# A nanobody and its interface with a MarR-type protein

The target is an HTH marR-type domain-containing protein from Aureimonas: MPHLSKLTPIHIRALVRLDDGHGHMDSVGQEAERLSDAVLVACYELSRMGLVEASSGWRGTVWFRLTARGRTIREVGRT

The starting nanobody, numbered sequentially along its chain, is: DVQLQASGGGSVQAGGSLRLSCVASQNGVLGSYVGWYRQVPGSQRERVALIHGGIILYAGSVEGRFTISRDNAKNSIYLQMNNLKPEDSAVYYCRATLGRSYWGQGTQVTVSS

Predicted structure:
């Protein structure tokens, strides 16, 4: 399990960028091409930690969204 | 300030290869985010490849065909482009981020059928 204390400010920014306020089943995520270089790299790092997942979208686009665990971590960080 | 000099563009037949180079001409370090972008007239620049630390990322359309690398001793970034397709035709720009972003001048790549 990734260590939560290793989240950096850019990781938090990425989690916030991907949090659309919906549960995992309803979340759409964000397209990689719309992310800054720093947020994009953070999304890949968070994906290796199990907090973010990548998927294919229309015409081979890459999308990122929070996993259930990532959403739980985001909810705890808000309190 | 960082000045970036890009080179290596040209015309090739589909299936061919080209190697792009980008050299930081003064003041050393390329920065923590370095990459290649490309632009077709009338479109926005698109990210082709990016290096940050030990992480290397590619656009889906070029993955498996293009390889980005950096040589810190030469202050250089490279893009090896193999199995080129007509849709790879564009002006290619290198970019380095060190506090702020710096762009090289473009180098034209033209791939004919």
């Amino acid at each position: 399990m990734p260590h939560l204390s290793k989240l950096t400010p850019i990781h938090i920014r990425a989690l916030v960028r991907l949090d659309d306020g919906h549960g995992h089943m309803d979340s759409v995520g964000q397209e990689a091409e719309r992310l800054s270089d720093a947020v994009l790299v953070a999304c890949y790092e968070l994906s290796r930690m199990g907090l973010v997942e990548a998927s294919s979208g229309w015409r081979g686009t890459v999308w990122f969204r929070l996993t259930a665990r990532g959403r739980t971590i985001r909810e705890v960080g808000r309190t | 300030d960082v000045q970036l000099q890009a080179s290596g563009g040209g015309s090739v037949q589909a299936g061919g290869s080209l190697r792009l180079s980008c050299v930081a001409s003064q003041n050393g370090v390329l920065g923590s985010y370095v990459g290649w972008y490309r632009q077709v007239p009338g479109s926005q620049r698109e990210r082709v490849a990016l290096i940050h630390g030990g992480i290397i990322l590619y656009a889906g359309s070029v993955e498996g065909r293009f390889t980005i690398s950096r040589d810190n001793a030469k202050n250089s970034i490279y893009l090896q482009m193999n199995n080129l397709k007509p849709e790879d035709s564009a002006v290619y720009y290198c970019r380095a981020t060190l506090g702020r972003s710096y762009w090289g001048q473009g180098t034209q790549v033209t791939v004919s059928s």

Every structure and every change in binding here comes from computation, not measurement.

## Around the target's Asp37 and Val41

Our first trial is the binder carrying Arg95 to Asn, in CDR3, which is predicted to underperform the starting design. Arg95 forms a salt bridge with target Asp37, whereas the variant cannot be placed reliably. A short, neutral amide is probably a poor replacement for that long, positive side chain.

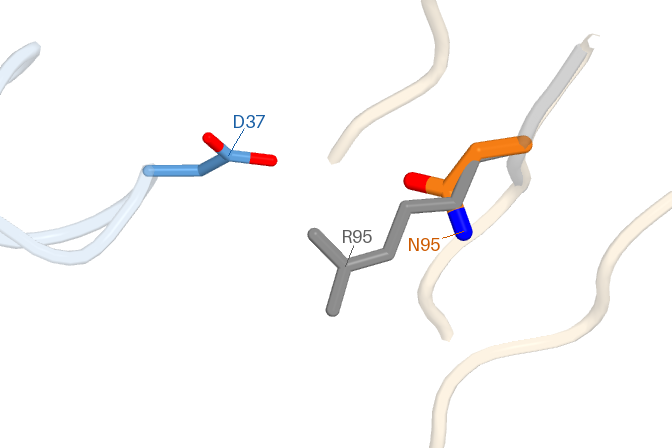
Binder Arg95 to Asn beside target Asp37, overlaid on the earlier pose, with the old side chain gray, the new one orange and the target residue blue. Dashes in these pictures mark polar contacts in a single prediction; the discussion ignores those that don't recur across predictions.

The Tyr33 to Thr variant, in CDR1, is expected to bind worse. The tyrosine lies against target Asp37, Ala38 and Val41. No dependable structure emerges with threonine, which may be too small and polar to cover that patch.

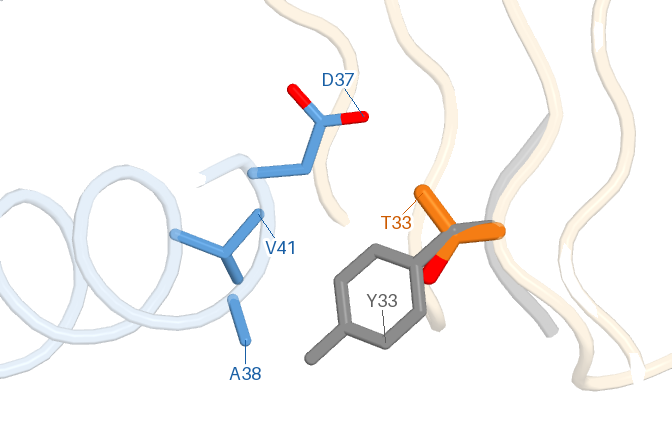
Binder Tyr33 to Thr on the earlier pose, with target Asp37, Ala38 and Val41.

There is reason to expect that His52 to Trp, in CDR2, makes binding neither stronger nor weaker. Histidine touches target Val41. With tryptophan the binder shifts, and the new ring hydrogen-bonds to the target's Leu40 backbone and meets its Cys43, Tyr44, Ser47 and Phe64. Other contacts form too, but binder Tyr33 and Leu50 lose their packing against target Asp37. Gains and losses seem to cancel, and His52 stays.

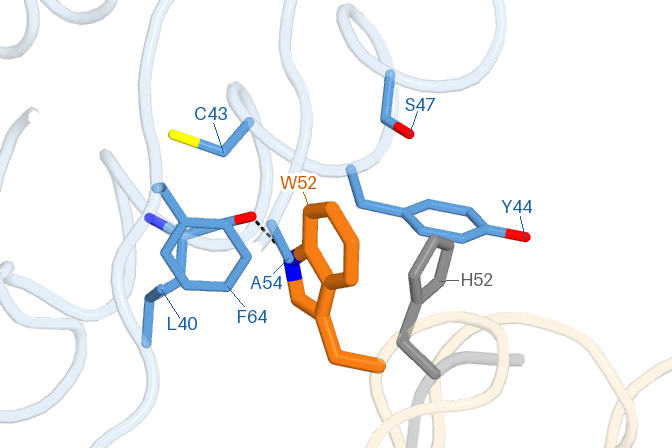
Binder His52 to Trp in the new pose, with target residues including Leu40, Tyr44 and Phe64.

Next is the binder carrying Tyr33 to Leu, whose predicted binding falls short of the running best. Its position on the target is uncertain, but hydrophobicity alone appears insufficient to replace the tyrosine's packing.

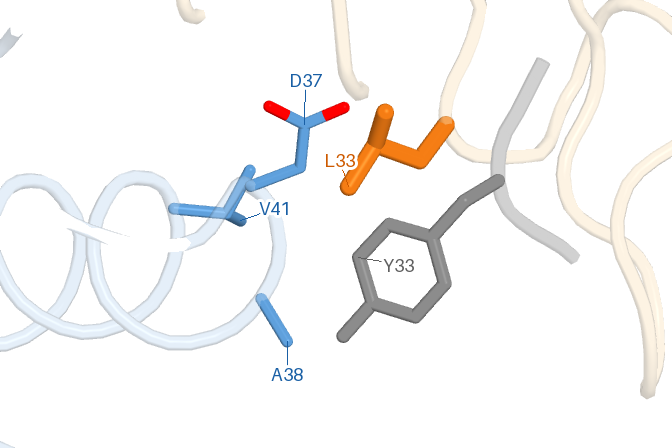
Binder Tyr33 to Leu, with target Asp37, Ala38 and Val41.

The variant combining Leu50 to Asp and Leu57 to Val, both in CDR2, is computed to bind worse. Leu50 rests against target Asp37, and Leu57 against target Leu40 and Tyr44. The new contacts are unclear. Aspartate might repel Asp37 and valine might not reach far enough, but we cannot separate the two effects.

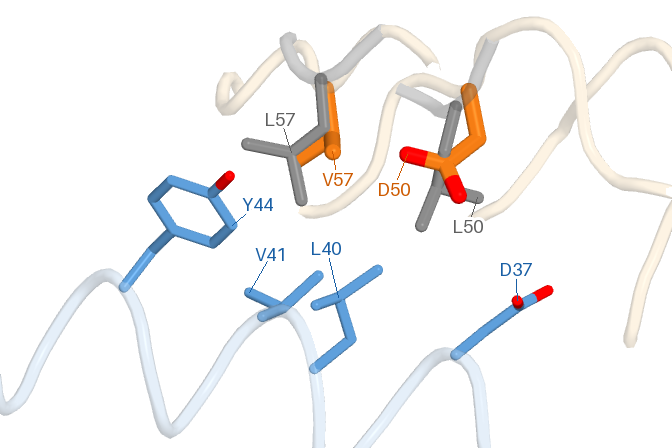
Binder Leu50 to Asp and Leu57 to Val on the earlier pose, with target Asp37, Leu40, Val41 and Tyr44.

We can expect Tyr33 to Asp to weaken binding. We have no trustworthy contacts for it, though giving up the ring and putting a negative charge near target Asp37 could both be costly.

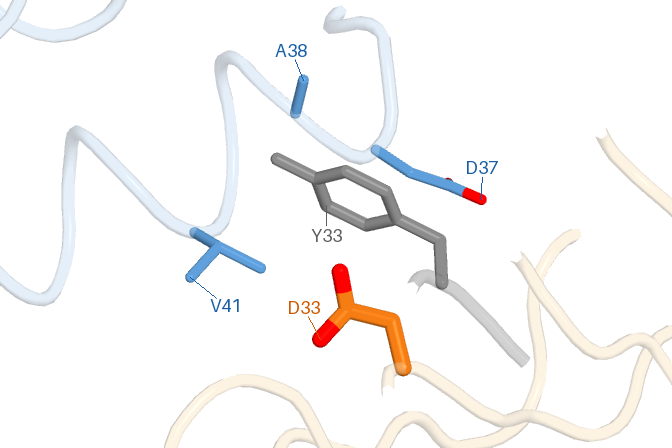
Binder Tyr33 to Asp, with target Asp37, Ala38 and Val41.

## Along the target helix, from Asp37 to Arg48

Now take the binder carrying Ile55 to Phe and Leu57 to Glu, in CDR2, which roughly matches the running best in predicted binding. Ile55 lies against target Glu45, and Leu57 against target Leu40 and Tyr44. The variant's placement is uncertain, so contacts do not explain the tie. We keep the starting design.

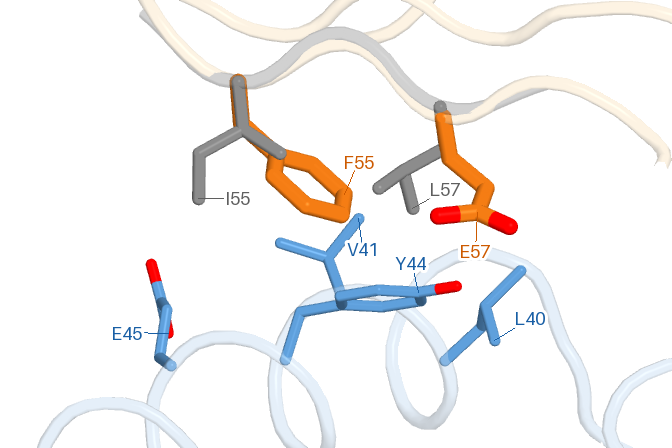
Binder Ile55 to Phe and Leu57 to Glu on the earlier pose, with target Leu40, Val41, Tyr44 and Glu45.

The Leu57 to Phe variant is predicted to bind better. Phenylalanine keeps leucine's contacts with target Leu40 and Tyr44 and extends to Ala32 and Val62. Binder Leu50 now meets target Leu40 as well. The larger ring seems to fill this mostly hydrophobic patch more completely, and this becomes the running best.

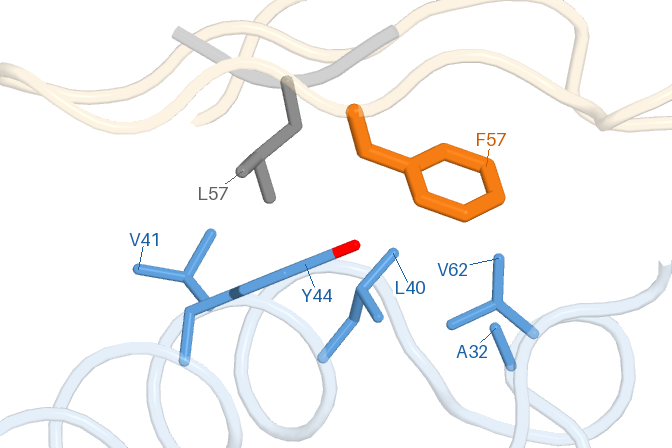
Binder Leu57 to Phe, with target Ala32, Leu40, Val41, Tyr44 and Val62.

There is reason to expect that Thr97 to Lys, in CDR3, makes binding much weaker. Threonine only grazes target Asp37, and the lysine variant has no convincing bound arrangement. A positive charge near an aspartate sounds attractive, but a long side chain might crowd binder Arg47 and Arg95, which already pair with it.

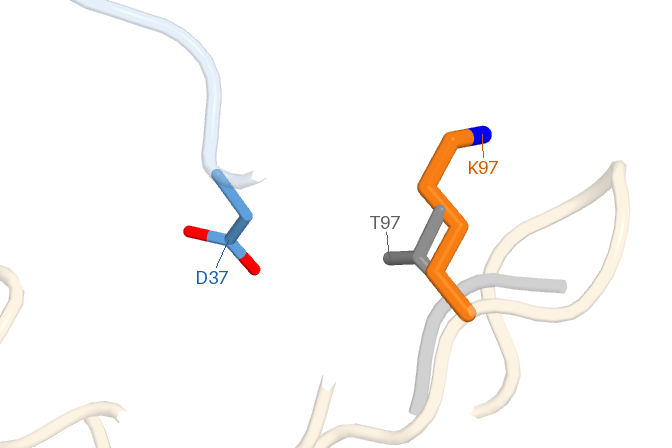
Binder Thr97 to Lys on the earlier pose, with target Asp37.

The binder carrying Gly54 to Asp, in CDR2, is modelled to outperform the running best. Glycine has no lasting contact with the target, whereas aspartate forms a salt bridge with target Arg48. Neighbouring binder Ile55 also comes to rest against that arginine. The new charge pair likely accounts for the gain, and we carry Asp54 forward with Phe57.

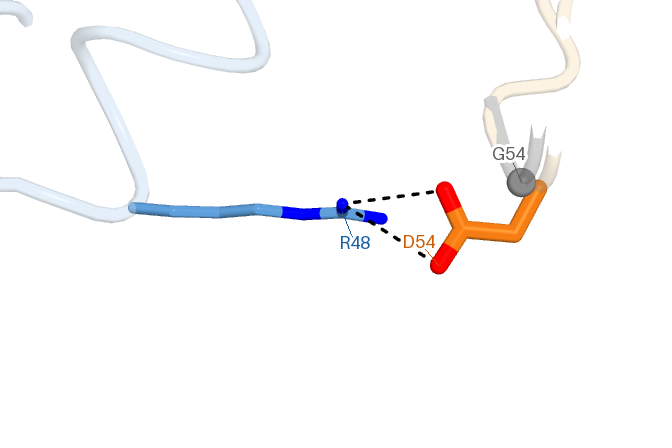
Binder Gly54 to Asp, with target Arg48.

The Asp54 to Glu variant is expected to bind worse. The salt bridge to target Arg48 disappears, along with binder Ile55's contact there. Glutamate has the same charge and just one more methylene, which suggests that the carboxylate's placement matters. Asp54 stays.

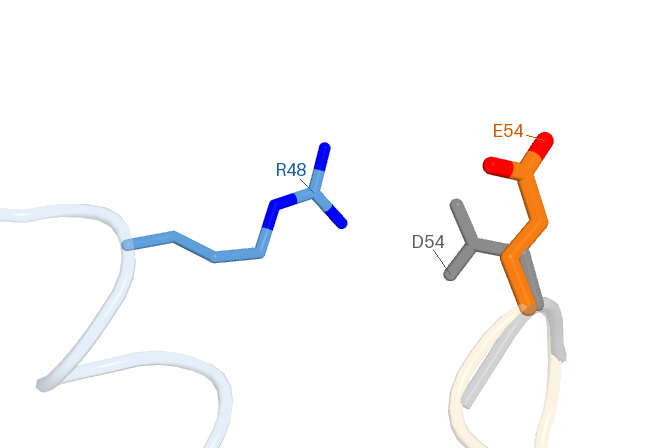
Binder Asp54 to Glu, with target Arg48.

## Facing the target's Leu40, Val41 and Tyr44

We can expect His52 to Tyr to leave binding about where it is. Either ring touches target Val41, and the larger one finds no additional partner, which may be why little changes. We keep the histidine.

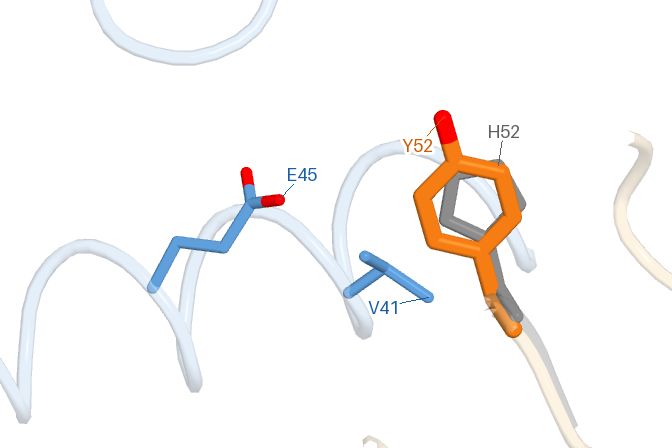
Binder His52 to Tyr, with target Val41 and Glu45.

Next comes the binder carrying Leu50 to Tyr, predicted to underperform the running best by a wide margin. Leucine fits against target Asp37 and Leu40. With tyrosine the complex cannot be modelled reliably, perhaps because there is too little room for a rigid ring.

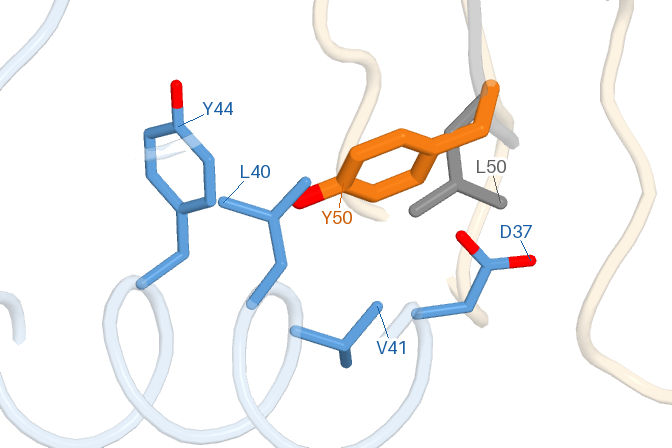
Binder Leu50 to Tyr on the earlier pose, with target Asp37, Leu40, Val41 and Tyr44.

The variant with Ile55 to Leu and Tyr58 to Leu, both in CDR2, is computed to bind far worse. In the running best, Ile55 touches target Val41, Tyr44, Glu45 and Arg48, and leucine retains only Tyr44. Binder Asp54 also loses its salt bridge, while binder Leu50 and Phe57 part from target Leu40 and Val62, respectively. Isoleucine's branching may matter here. Position 58 makes no consistent target contact with either residue, but it could support the loop, so we cannot blame one substitution.

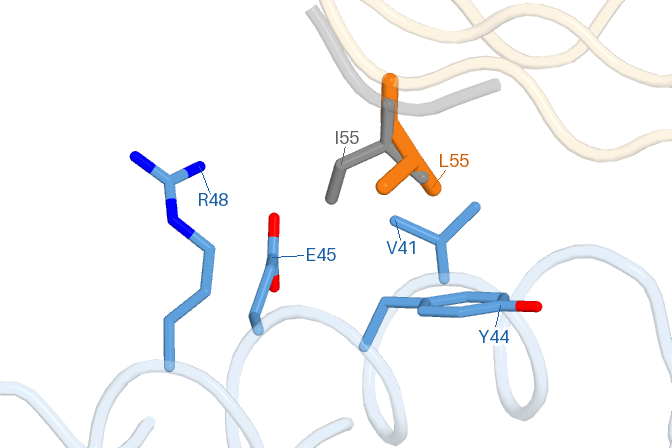
Binder Ile55 to Leu, with target Val41, Tyr44, Glu45 and Arg48.

There is reason to expect that Leu50 to Phe weakens binding greatly. The ring keeps target Leu40 and gains Val41 but gives up Asp37, and binder Ile55 loses touch with Val41. Since tyrosine also fares badly, aromatic bulk is a likelier problem than the hydroxyl group.

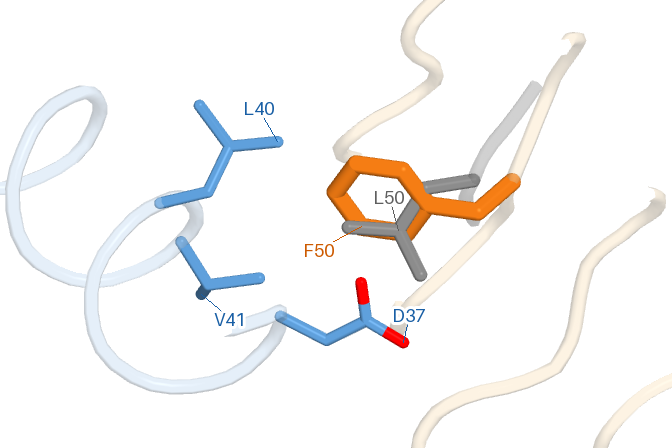
Binder Leu50 to Phe, with target Asp37, Leu40 and Val41.

Now consider the binder carrying Phe57 to His in CDR2 and Arg100 to Gly in CDR3, which is predicted to outperform the running best. Histidine gives up phenylalanine's contact with target Ala32, keeps Leu40, Tyr44 and Val62, and adds hydrogen bonds to Glu33 and Tyr44. Binder Arg47, in the framework, gains a salt bridge to target Glu33. Position 100 has no stable target contact before or after. The new polar network is a plausible explanation, though neither substitution is tested alone. Both are carried forward.

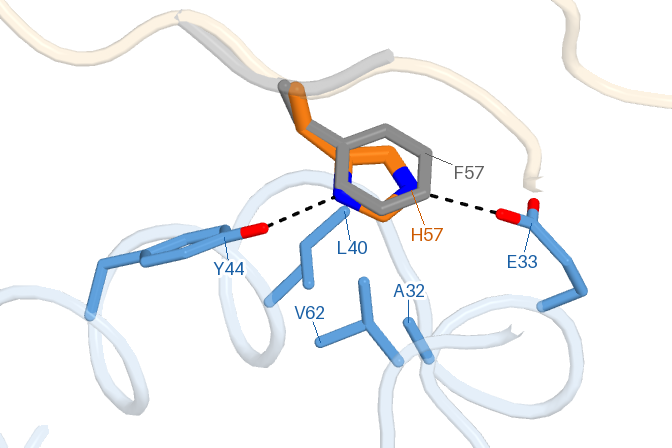
Binder Phe57 to His, with target Ala32, Glu33, Leu40, Tyr44 and Val62.

The Tyr33 to Ile variant is expected to bind about as well as the running best. Isoleucine covers the same target residues as tyrosine: Asp37, Ala38 and Val41. A ring therefore seems dispensable. The contrast with leucine may reflect shape, although that trial uses an earlier design. Tyr33 stays.

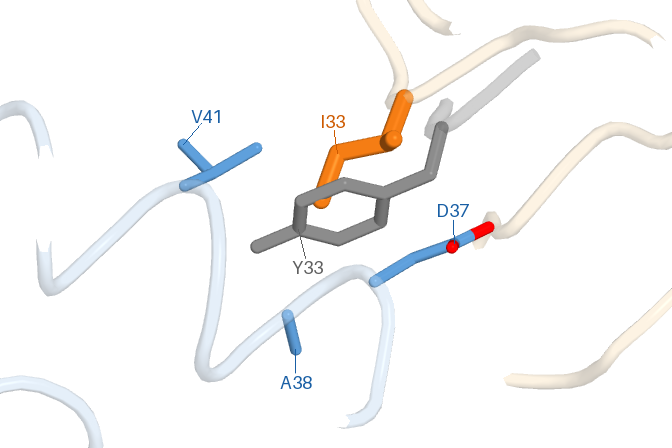
Binder Tyr33 to Ile, with target Asp37, Ala38 and Val41.

## The interface as a whole

The best design overall differs from the start by Gly54 to Asp, Leu57 to His and Arg100 to Gly. It is predicted to bind far better than the starting nanobody, with moderate confidence in the modelled interface.

Its sequence is: DVQLQASGGGSVQAGGSLRLSCVASQNGVLGSYVGWYRQVPGSQRERVALIHGDIIHYAGSVEGRFTISRDNAKNSIYLQMNNLKPEDSAVYYCRATLGGSYWGQGTQVTVSS

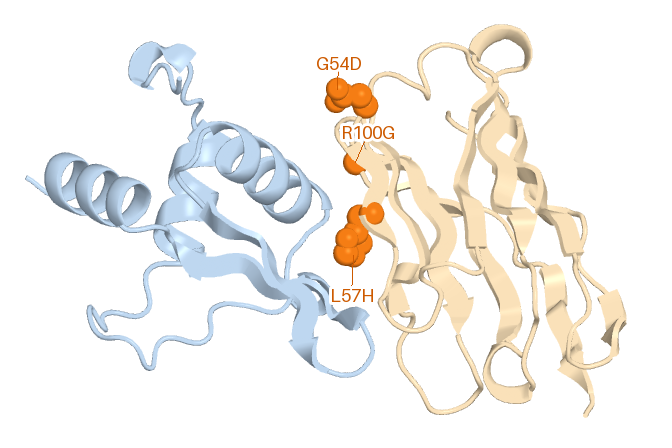
The final complex, with the target pale blue, the binder pale orange and the side chains that differ from the start as orange spheres.

So what does this target want? The predictions favor surrounding its Asp37 with salt bridges from binder Arg47 and Arg95 and a hydrogen bond from binder framework residue Tyr37, although only Arg95 is varied here. Beside that polar centre they favor well-fitted packing from the binder: tyrosine or isoleucine at 33, leucine at 50, and histidine at 52, where larger rings bring no clear benefit.

Farther along, they favor a short acidic side chain at binder position 54 for target Arg48, with isoleucine beside it at 55. At binder position 57 they favor a ring against target Leu40, Tyr44 and Val62. In the best design this is a histidine, introduced together with Gly100, that also hydrogen-bonds to target Glu33 and Tyr44.

On the binder, the predictions argue against aromatic rings at 50, lysine at 97, asparagine at 95, glutamate at 54, and threonine, leucine or aspartate at 33. They also disfavor Asp50 paired with Val57, and leucines together at 55 and 58. Charge and hydrophobicity appear to help only when a side chain's length and shape suit its place.